# Editing a nanobody against a Hyphomicrobiales monooxygenase

The target is an antibiotic biosynthesis monooxygenase from Hyphomicrobiales.

Target sequence: MSEKEHEQTGPIFAAIRRGKVKPGTAEEFAARVKAGALPAMKKMDGFKAYFLVAGAEDTIIAVSLFTNKAVAETSTQTLMPWIKENLGPLLASPTEAIDGEVIVSDTA

Starting nanobody, numbered sequentially: EVQLQASGGGLVQAGGSLRLSCAASRSLDNSIWNGWYRQAPGKQRELVASIFDKKTLYYPDSVKGRFAISRDNAENTVYLQMNSLKPEDTAVYYCNTVLKNSKQFWGQGTQVTVSS

The predicted pose of the binder on its target:
């Protein structure tokens, strides 16, 4: 019987951005994130994971995971000029920010 | 800790140029962000130039084409070249750095005054 490790994940803080891209731009949006924003976020101490989700009706949801709120805020502050210049033109509207602590996590 | 010293401000006529320097007390190898900000009396501090991840430059429209940020790693110094200066560029200029560990450090301001 394998020992079920009591997972002590350190605190995880999520910075979530939800919005809509202009029709037909989701692939370019993802490509720019992969080439520009993601490499930069990965250099921050405390970066844990990133997910970019495409939903119905041109919905885009970016989920960024960090060890704490301060790292998340710093990452956002330093990345925002790049986001406005490189991702902003592909957005149909301003994004909604939904941030908080992760209270349940598990991975397969 | 990182101490930053901003210098190079002064009085200059409209159309002139100045170069600001932001000297760091230690290596900027762990820097993810270097920025120059300005604040005129009665106004909010605004970003005027930045280097993100050592290579991605940003300028707001108000200074694009006139200002250039650069970084000299050997001298641990970040520069702001300001060309074609206008009276509305008059402000106290501040530099900052943000490290990969999320710590942020600010220099003291240097006054730039552009006369018409």
């Amino acid at each position: 019987m394998s020992e079920k490790e009591h997972e002590q994940t350190g605190p995880i803080f999520a910075a979530i951005r939800r919005g809509k891209v202009k029709p037909g731009t989701a692939e370019e949006f993802a490509a720019r994130v992969k080439a520009g924003a993601l490499p930069a976020m990965k250099k921050m101490d405390g970066f844990k994971a990133y997910f970019l989700v495409a939903g119905a009706e041109d919905t885009i949801i970016a989920v960024s995971l960090f060890t704490n709120k301060a790292v998340a805020e710093t990452s956002t502050q330093t990345l925002m000029p790049w986001i406005k210049e490189n991702l902003g033109p592909l957005l149909a509207s301003p994004t909604e920010a939904i941030d908080g602590e992760v209270i349940v996590s598990d991975t397969a | 800790e990182v101490q930053l010293q901003a210098s190079g401000g002064g009085l200059v006529q409209a159309g002139g140029s100045l170069r600001l320097s932001c000297a760091a007390s230690r290596s900027l190898d762990n820097s993810i962000w270097n920025g120059w900000y300005r604040q005129a009396p009665g106004k909010q501090r605004e970003l005027v130039a930045s280097i993100f991840d050592k290579k991605t430059l940003y300028y707001p429209d108000s200074v694009k084409g006139r200002f250039a940020i650069s970084r000299d790693n050997a001298e641990n110094t970040v520069y702001l070249q300001m060309n074609s200066l206008k009276p509305e560029d008059t402000a106290v200029y501040y530099c900052n750095t943000v490290l990969k560990n999320s710590k942020q450090f600010w220099g003291q301001g240097t006054q730039v005054t552009v006369s018409s």

Nothing here is measured: the structures and all effects on binding are computed predictions.

## Round 1

The edit is phenylalanine in place of Leu99, a CDR3 residue that only grazes the target's Met44. With this edit, affinity will probably stay about the same. The ring also just brushes Met44, suggesting that extra bulk finds little to grip, and the binder's Asp53 loses contact with target Ala40. The starting design remains the parent.

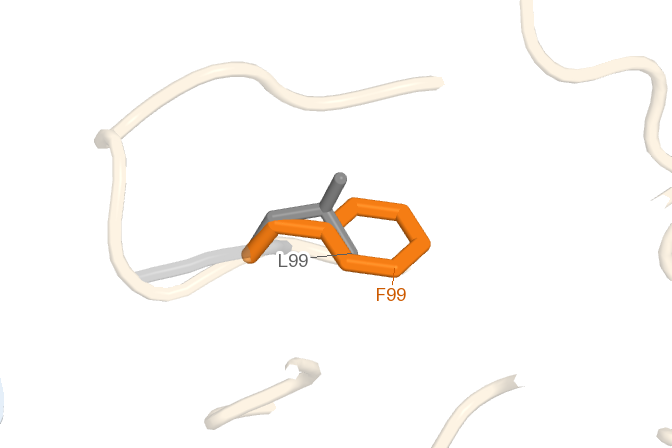
Phenylalanine in place of Leu99, with old side chain gray and new orange; target residues, blue in close-ups, are too distant to appear. In every panel, a dashed line is a polar contact in that particular model; the discussion ignores those that don't recur across predictions.

## Round 2

Alanine goes in place of Thr56, which rests on target Trp82, and glutamate in place of Ser102, which meets target Val71 and Thr74. Should both be adopted, the target is expected to be held far more weakly. No reliable binding arrangement emerges. Lost packing at 56 or a longer, charged side chain at 102 could be responsible.

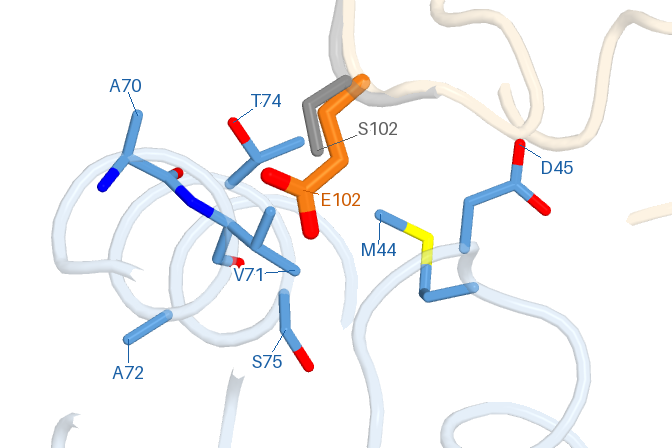
Glutamate in place of Ser102, overlaid on the parent's pose near target Val71 and Thr74.

## Round 3

Glutamate goes in place of Asp53, which touches target Ala40 and forms a salt bridge with target Lys43, and alanine in place of Val98, which contacts target Thr78. The pair greatly weakens predicted binding, leaving the nanobody's placement uncertain. Glutamate keeps the charge but may carry it too far out, or the smaller alanine may sacrifice useful packing.

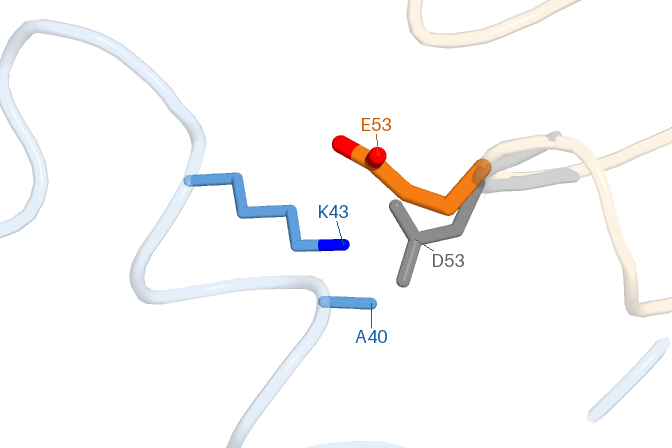
Glutamate in place of Asp53, overlaid on the parent's pose beside target Ala40 and Lys43.

## Round 4

Threonine in place of Asp53 changes only the partner of target Lys43. In that event, affinity will probably decrease. The complex is not dependably placed, but neutral threonine cannot form a salt bridge, which plausibly explains the loss.

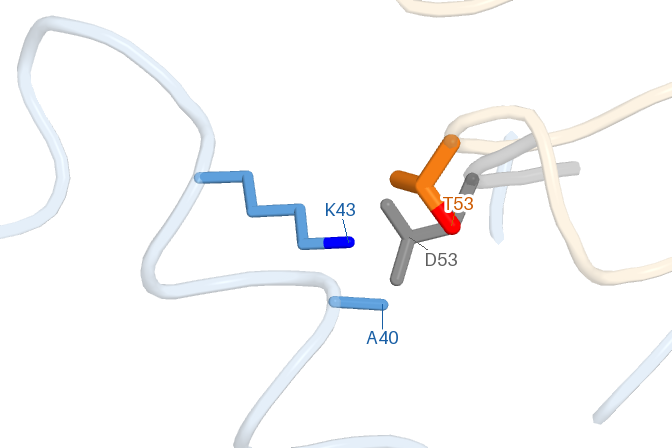
Threonine in place of Asp53, with target Ala40 and Lys43.

## Round 5

Asparagine goes in place of Asp53, opposite target Lys43, and phenylalanine in place of Tyr58, against target Pro81. Should these be adopted, the predicted hold will be much weaker. No convincing complex forms. Both edits roughly preserve shape, and the missing charge fits round 4, though losing tyrosine's hydroxyl may also matter.

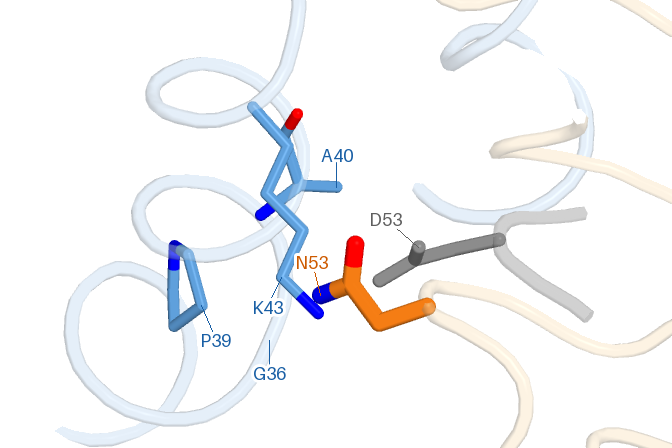
Asparagine in place of Asp53, near target Ala40 and Lys43.

## Round 6

Serine goes in place of Lys100, whose backbone hydrogen-bonds to that of target Asp45, and alanine in place of Ser102, beside target Val71 and Thr74. Together they sharply weaken modelled binding, and the docking becomes unreliable. A backbone bond needs no particular side chain, but either edit might change the loop shape that presents it.

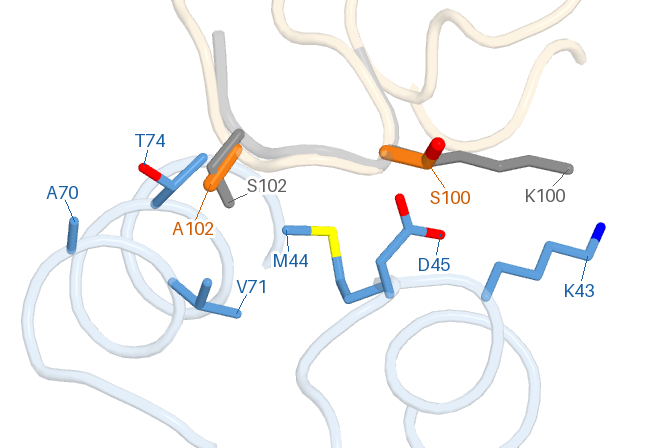
Serine in place of Lys100 and alanine in place of Ser102, near target Asp45, Val71 and Thr74.

## Round 7

Next is phenylalanine in place of Ser102, again facing target Val71 and Thr74. With this edit, affinity will probably fall steeply. The nanobody finds no clear seat, perhaps because the ring crowds a spot where serine fits.

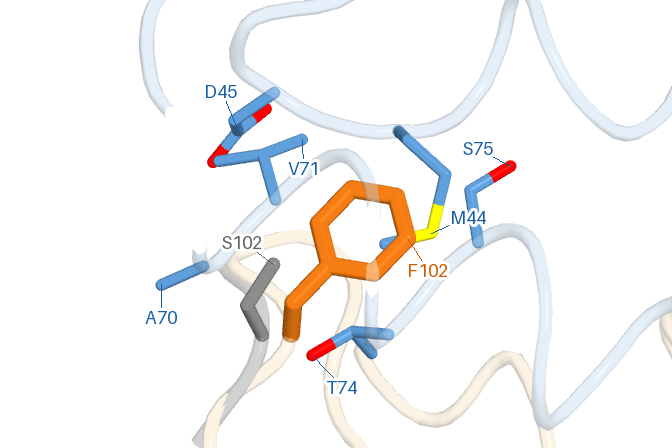
Phenylalanine in place of Ser102, overlaid on the parent's pose near target Val71 and Thr74.

## Round 8

Arginine in place of Ser102 brings positive charge to the same Val71 and Thr74 patch of the target. Should it be adopted, a far weaker hold is predicted. The binding geometry is again unresolved. Since neutral phenylalanine also fares badly, size or loop shape seems a likelier cause than charge.

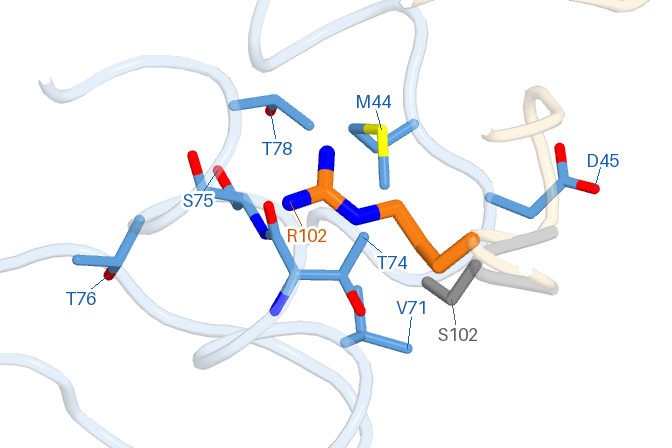
Arginine in place of Ser102, overlaid on the parent's pose near target Val71, Thr74 and Thr78.

## Round 9

Phenylalanine goes in place of Thr56, the CDR2 residue on target Trp82. This greatly strengthens predicted binding. Phe56 keeps that contact and reaches target Gly36, while the binder's Phe52 now also meets Trp82. Glycine leaves a helix surface exposed, and a flat ring probably covers it while completing an aromatic cluster. This design becomes the parent.

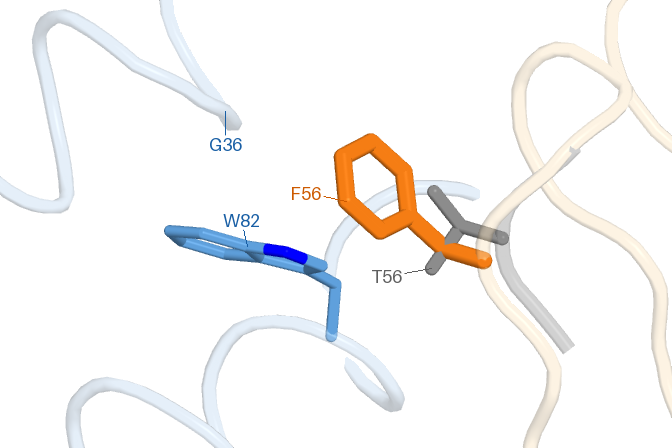
Phenylalanine in place of Thr56, with target Gly36 and Trp82.

## Round 10

Leucine goes in place of Phe56, on target Gly36 and Trp82, and tryptophan in place of Tyr59, which skims target Glu85. In that event, affinity will probably drop sharply. Leu56 retains both partners, but Trp59 makes no lasting contact. Binder Phe52 loses target Trp82, and binder Ile32 loses target Met44. Either edit could be loosening the surrounding packing.

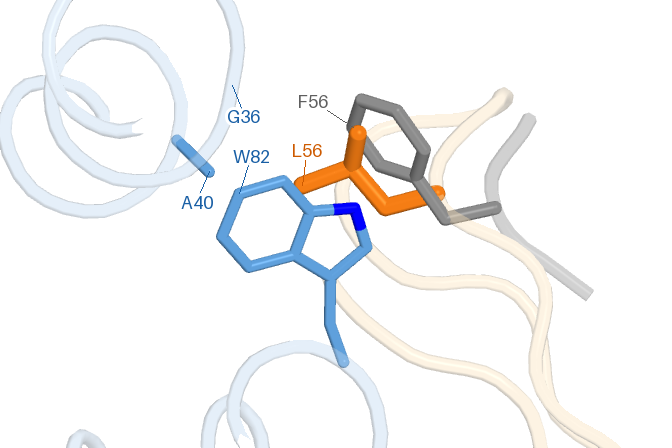
Leucine in place of Phe56, with target Gly36, Ala40 and Trp82.

## Round 11

Proline goes in place of Ser102, next to target Val71 and Thr74. Should it be adopted, the target is expected to be held much more weakly. No trustworthy complex results. Proline is compact, so the trouble may be its restricted backbone and missing amide hydrogen.

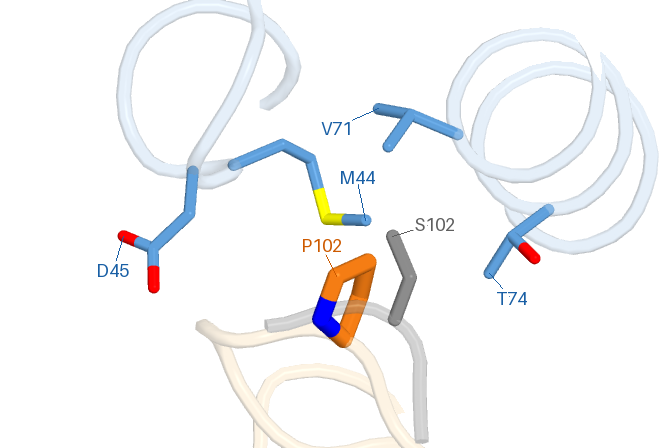
Proline in place of Ser102, overlaid on the parent's pose near target Val71 and Thr74.

## Round 12

Tryptophan goes in place of Ser50, which just reaches target Pro81, and methionine in place of Phe52, nestled among target Ala40, Thr78, Leu79 and Trp82. The pair severely weakens computed binding, with no settled arrangement. Tryptophan may crowd the interface, or flexible methionine may fill the ring's space poorly.

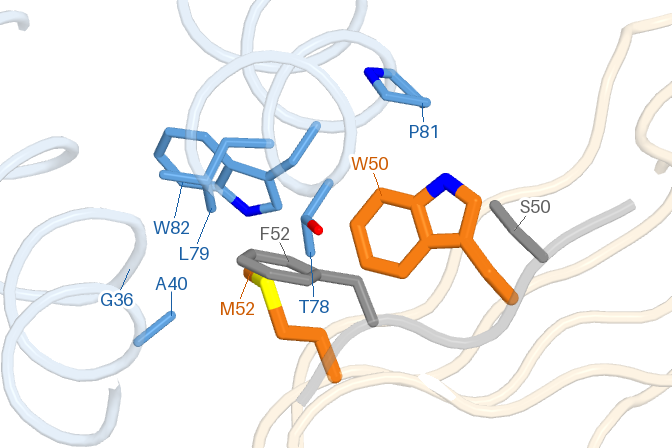
Tryptophan in place of Ser50 and methionine in place of Phe52, near target Ala40, Pro81 and Trp82.

## Round 13

Tryptophan goes in place of Phe52, in that same hollow, and glycine in place of Tyr58, now against target Pro81 and Glu85. With these edits, affinity will probably decrease greatly. The new contacts are uncertain; overfilling one site and emptying the other are both plausible causes.

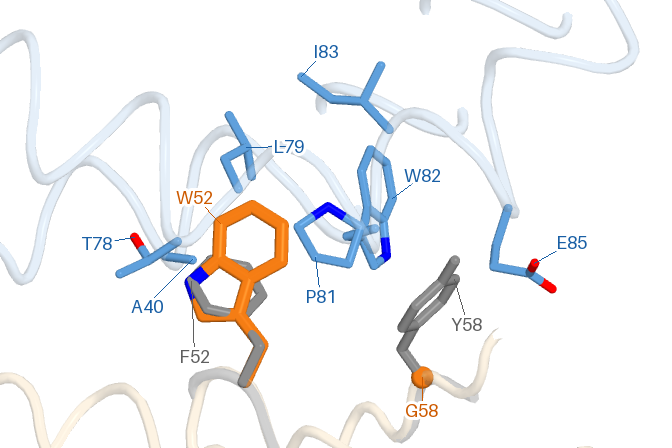
Tryptophan in place of Phe52 and glycine in place of Tyr58, overlaid on the parent's pose near target Leu79, Pro81 and Trp82.

## Round 14

Leucine goes in place of Phe52, on target Ala40, Thr78, Leu79 and Trp82, and arginine in place of Lys103, which has no consistent target partner. Should both be adopted, the predicted hold will be tighter. Leu52 keeps the same neighbours, and Arg103 likewise has no stable partner. Leucine may fit more comfortably, but the contacts neither explain the gain nor assign it to one edit. Both carry forward.

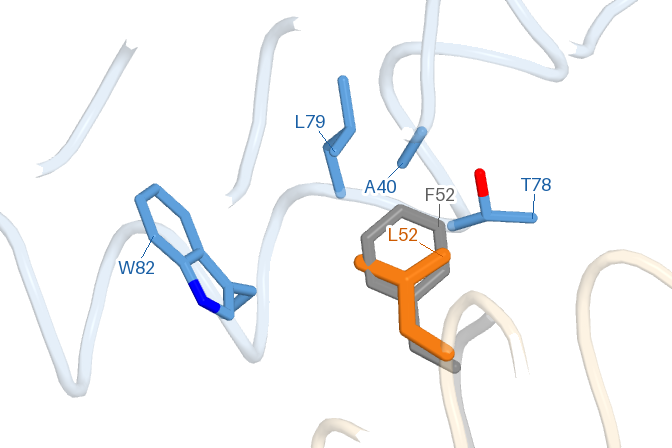
Leucine in place of Phe52, with target Ala40, Thr78, Leu79 and Trp82.

## Round 15

Glycine goes in place of Leu52, in the hollow by target Leu79 and Trp82, and aspartate in place of Ser102, on target Thr74. This weakens predicted binding drastically and leaves no credible docking. Glycine probably opens a hydrophobic cavity, while aspartate's charge may be costly to bury.

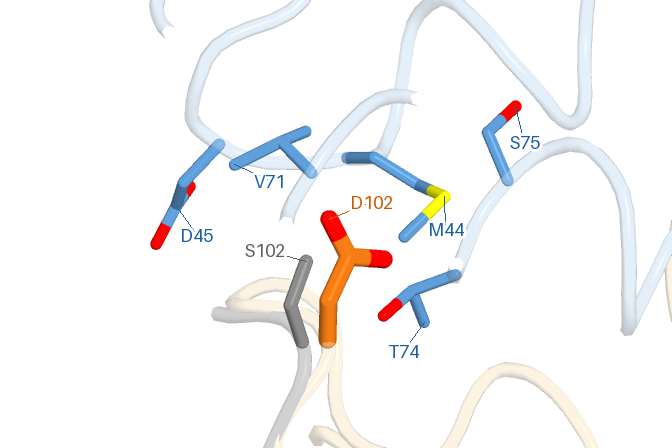
Aspartate in place of Ser102, overlaid on the parent's pose near target Asp45 and Thr74.

## Round 16

Tryptophan goes in place of Phe56, on target Gly36 and Trp82, and valine in place of Tyr58, on target Pro81. In that event, affinity will probably increase. Both keep their partners, with Trp56 adding target Ala35 and Val58 adding target Glu85, although binder Val98 leaves target Thr78. The broader ring may cover more helix, but either edit could supply the gain. Both join the parent.

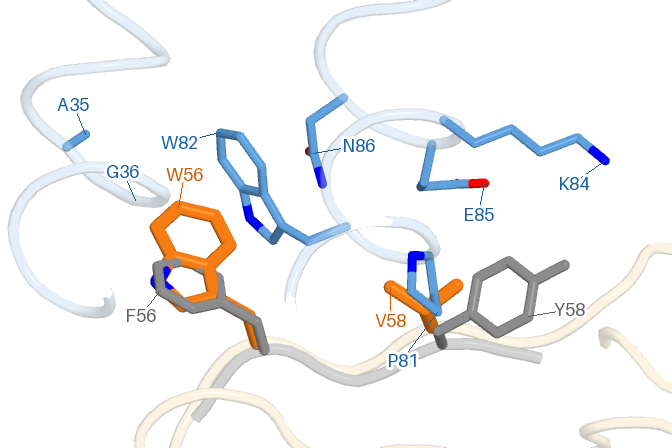
Tryptophan in place of Phe56 and valine in place of Tyr58, with target Ala35, Gly36, Pro81, Trp82 and Glu85.

## Round 17

Glycine goes in place of Ser102, which lies against target Thr74. Should it be adopted, the target is predicted to be held more weakly. Gly102 hardly reaches Thr74, so lost contact or a floppier loop may be the cost. Smallness alone seems insufficient.

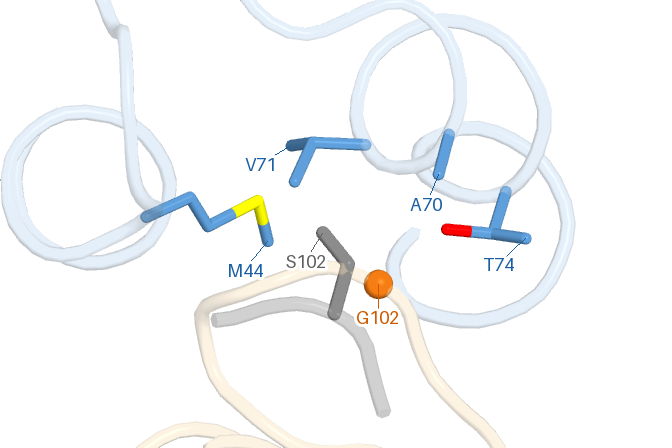
Glycine in place of Ser102, near target Val71 and Thr74.

## Round 18

Arginine goes in place of Val58, on target Pro81 and Glu85, and histidine in place of Ser102, on target Thr74. The pair weakens modelled binding. Yet Arg58 keeps its packing, forms a salt bridge with Glu85 and hydrogen-bonds to Pro81's backbone. His102 touches target Met44, Asp45, Val71, Thr74 and Ser75, hydrogen-bonding to Thr74 and Asp45's backbone. These contacts don't explain the loss; stripping water from polar groups may cost more than the bonds repay.

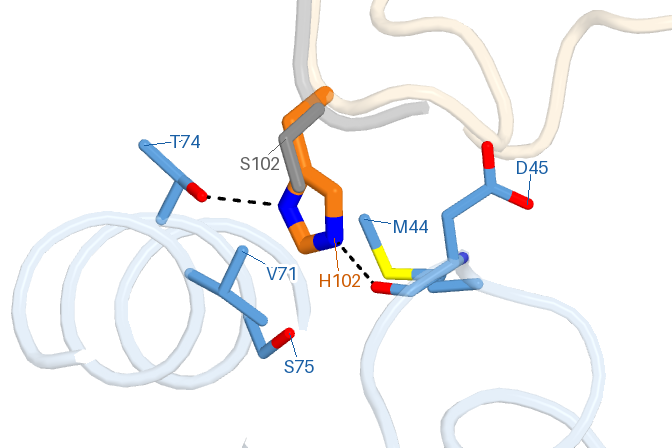
Histidine in place of Ser102, with target Met44, Asp45, Val71, Thr74 and Ser75.

## What this target wants

The best design comes from round 16. It carries Leu52, Trp56, Val58 and Arg103, and is predicted to bind far better than the start.

Final sequence: EVQLQASGGGLVQAGGSLRLSCAASRSLDNSIWNGWYRQAPGKQRELVASILDKKWLVYPDSVKGRFAISRDNAENTVYLQMNSLKPEDTAVYYCNTVLKNSRQFWGQGTQVTVSS

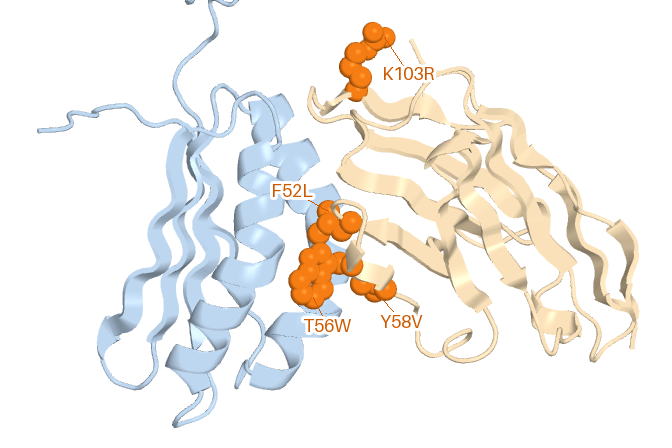
The final complex, target pale blue and binder pale orange, with side chains that differ from the start as orange spheres.

The predictions favor hydrophobic CDR2 packing around target Trp82. The clearest gain is an aromatic ring at binder position 56, reaching target Gly36. Leucine at 52 and valine at 58 suit the neighbouring helical surface, though each arrives with another edit.

They also favor keeping binder Asp53 opposite target Lys43, and binder Ser102 against target Thr74. The final model retains further support from binder Ile32 on target Lys43 and Met44, Trp33 on target Thr78 and Pro81, Lys64's salt bridge to target Glu85, and Lys100's backbone bond to target Asp45.

The predictions argue against neutralizing position 53 or replacing Ser102, where bulky, rigid and glycine substitutes all lose on their own. Glycine, methionine and tryptophan at 52 are suspect too, although tested only in pairs. Extra polar contacts alone do not guarantee better predicted binding.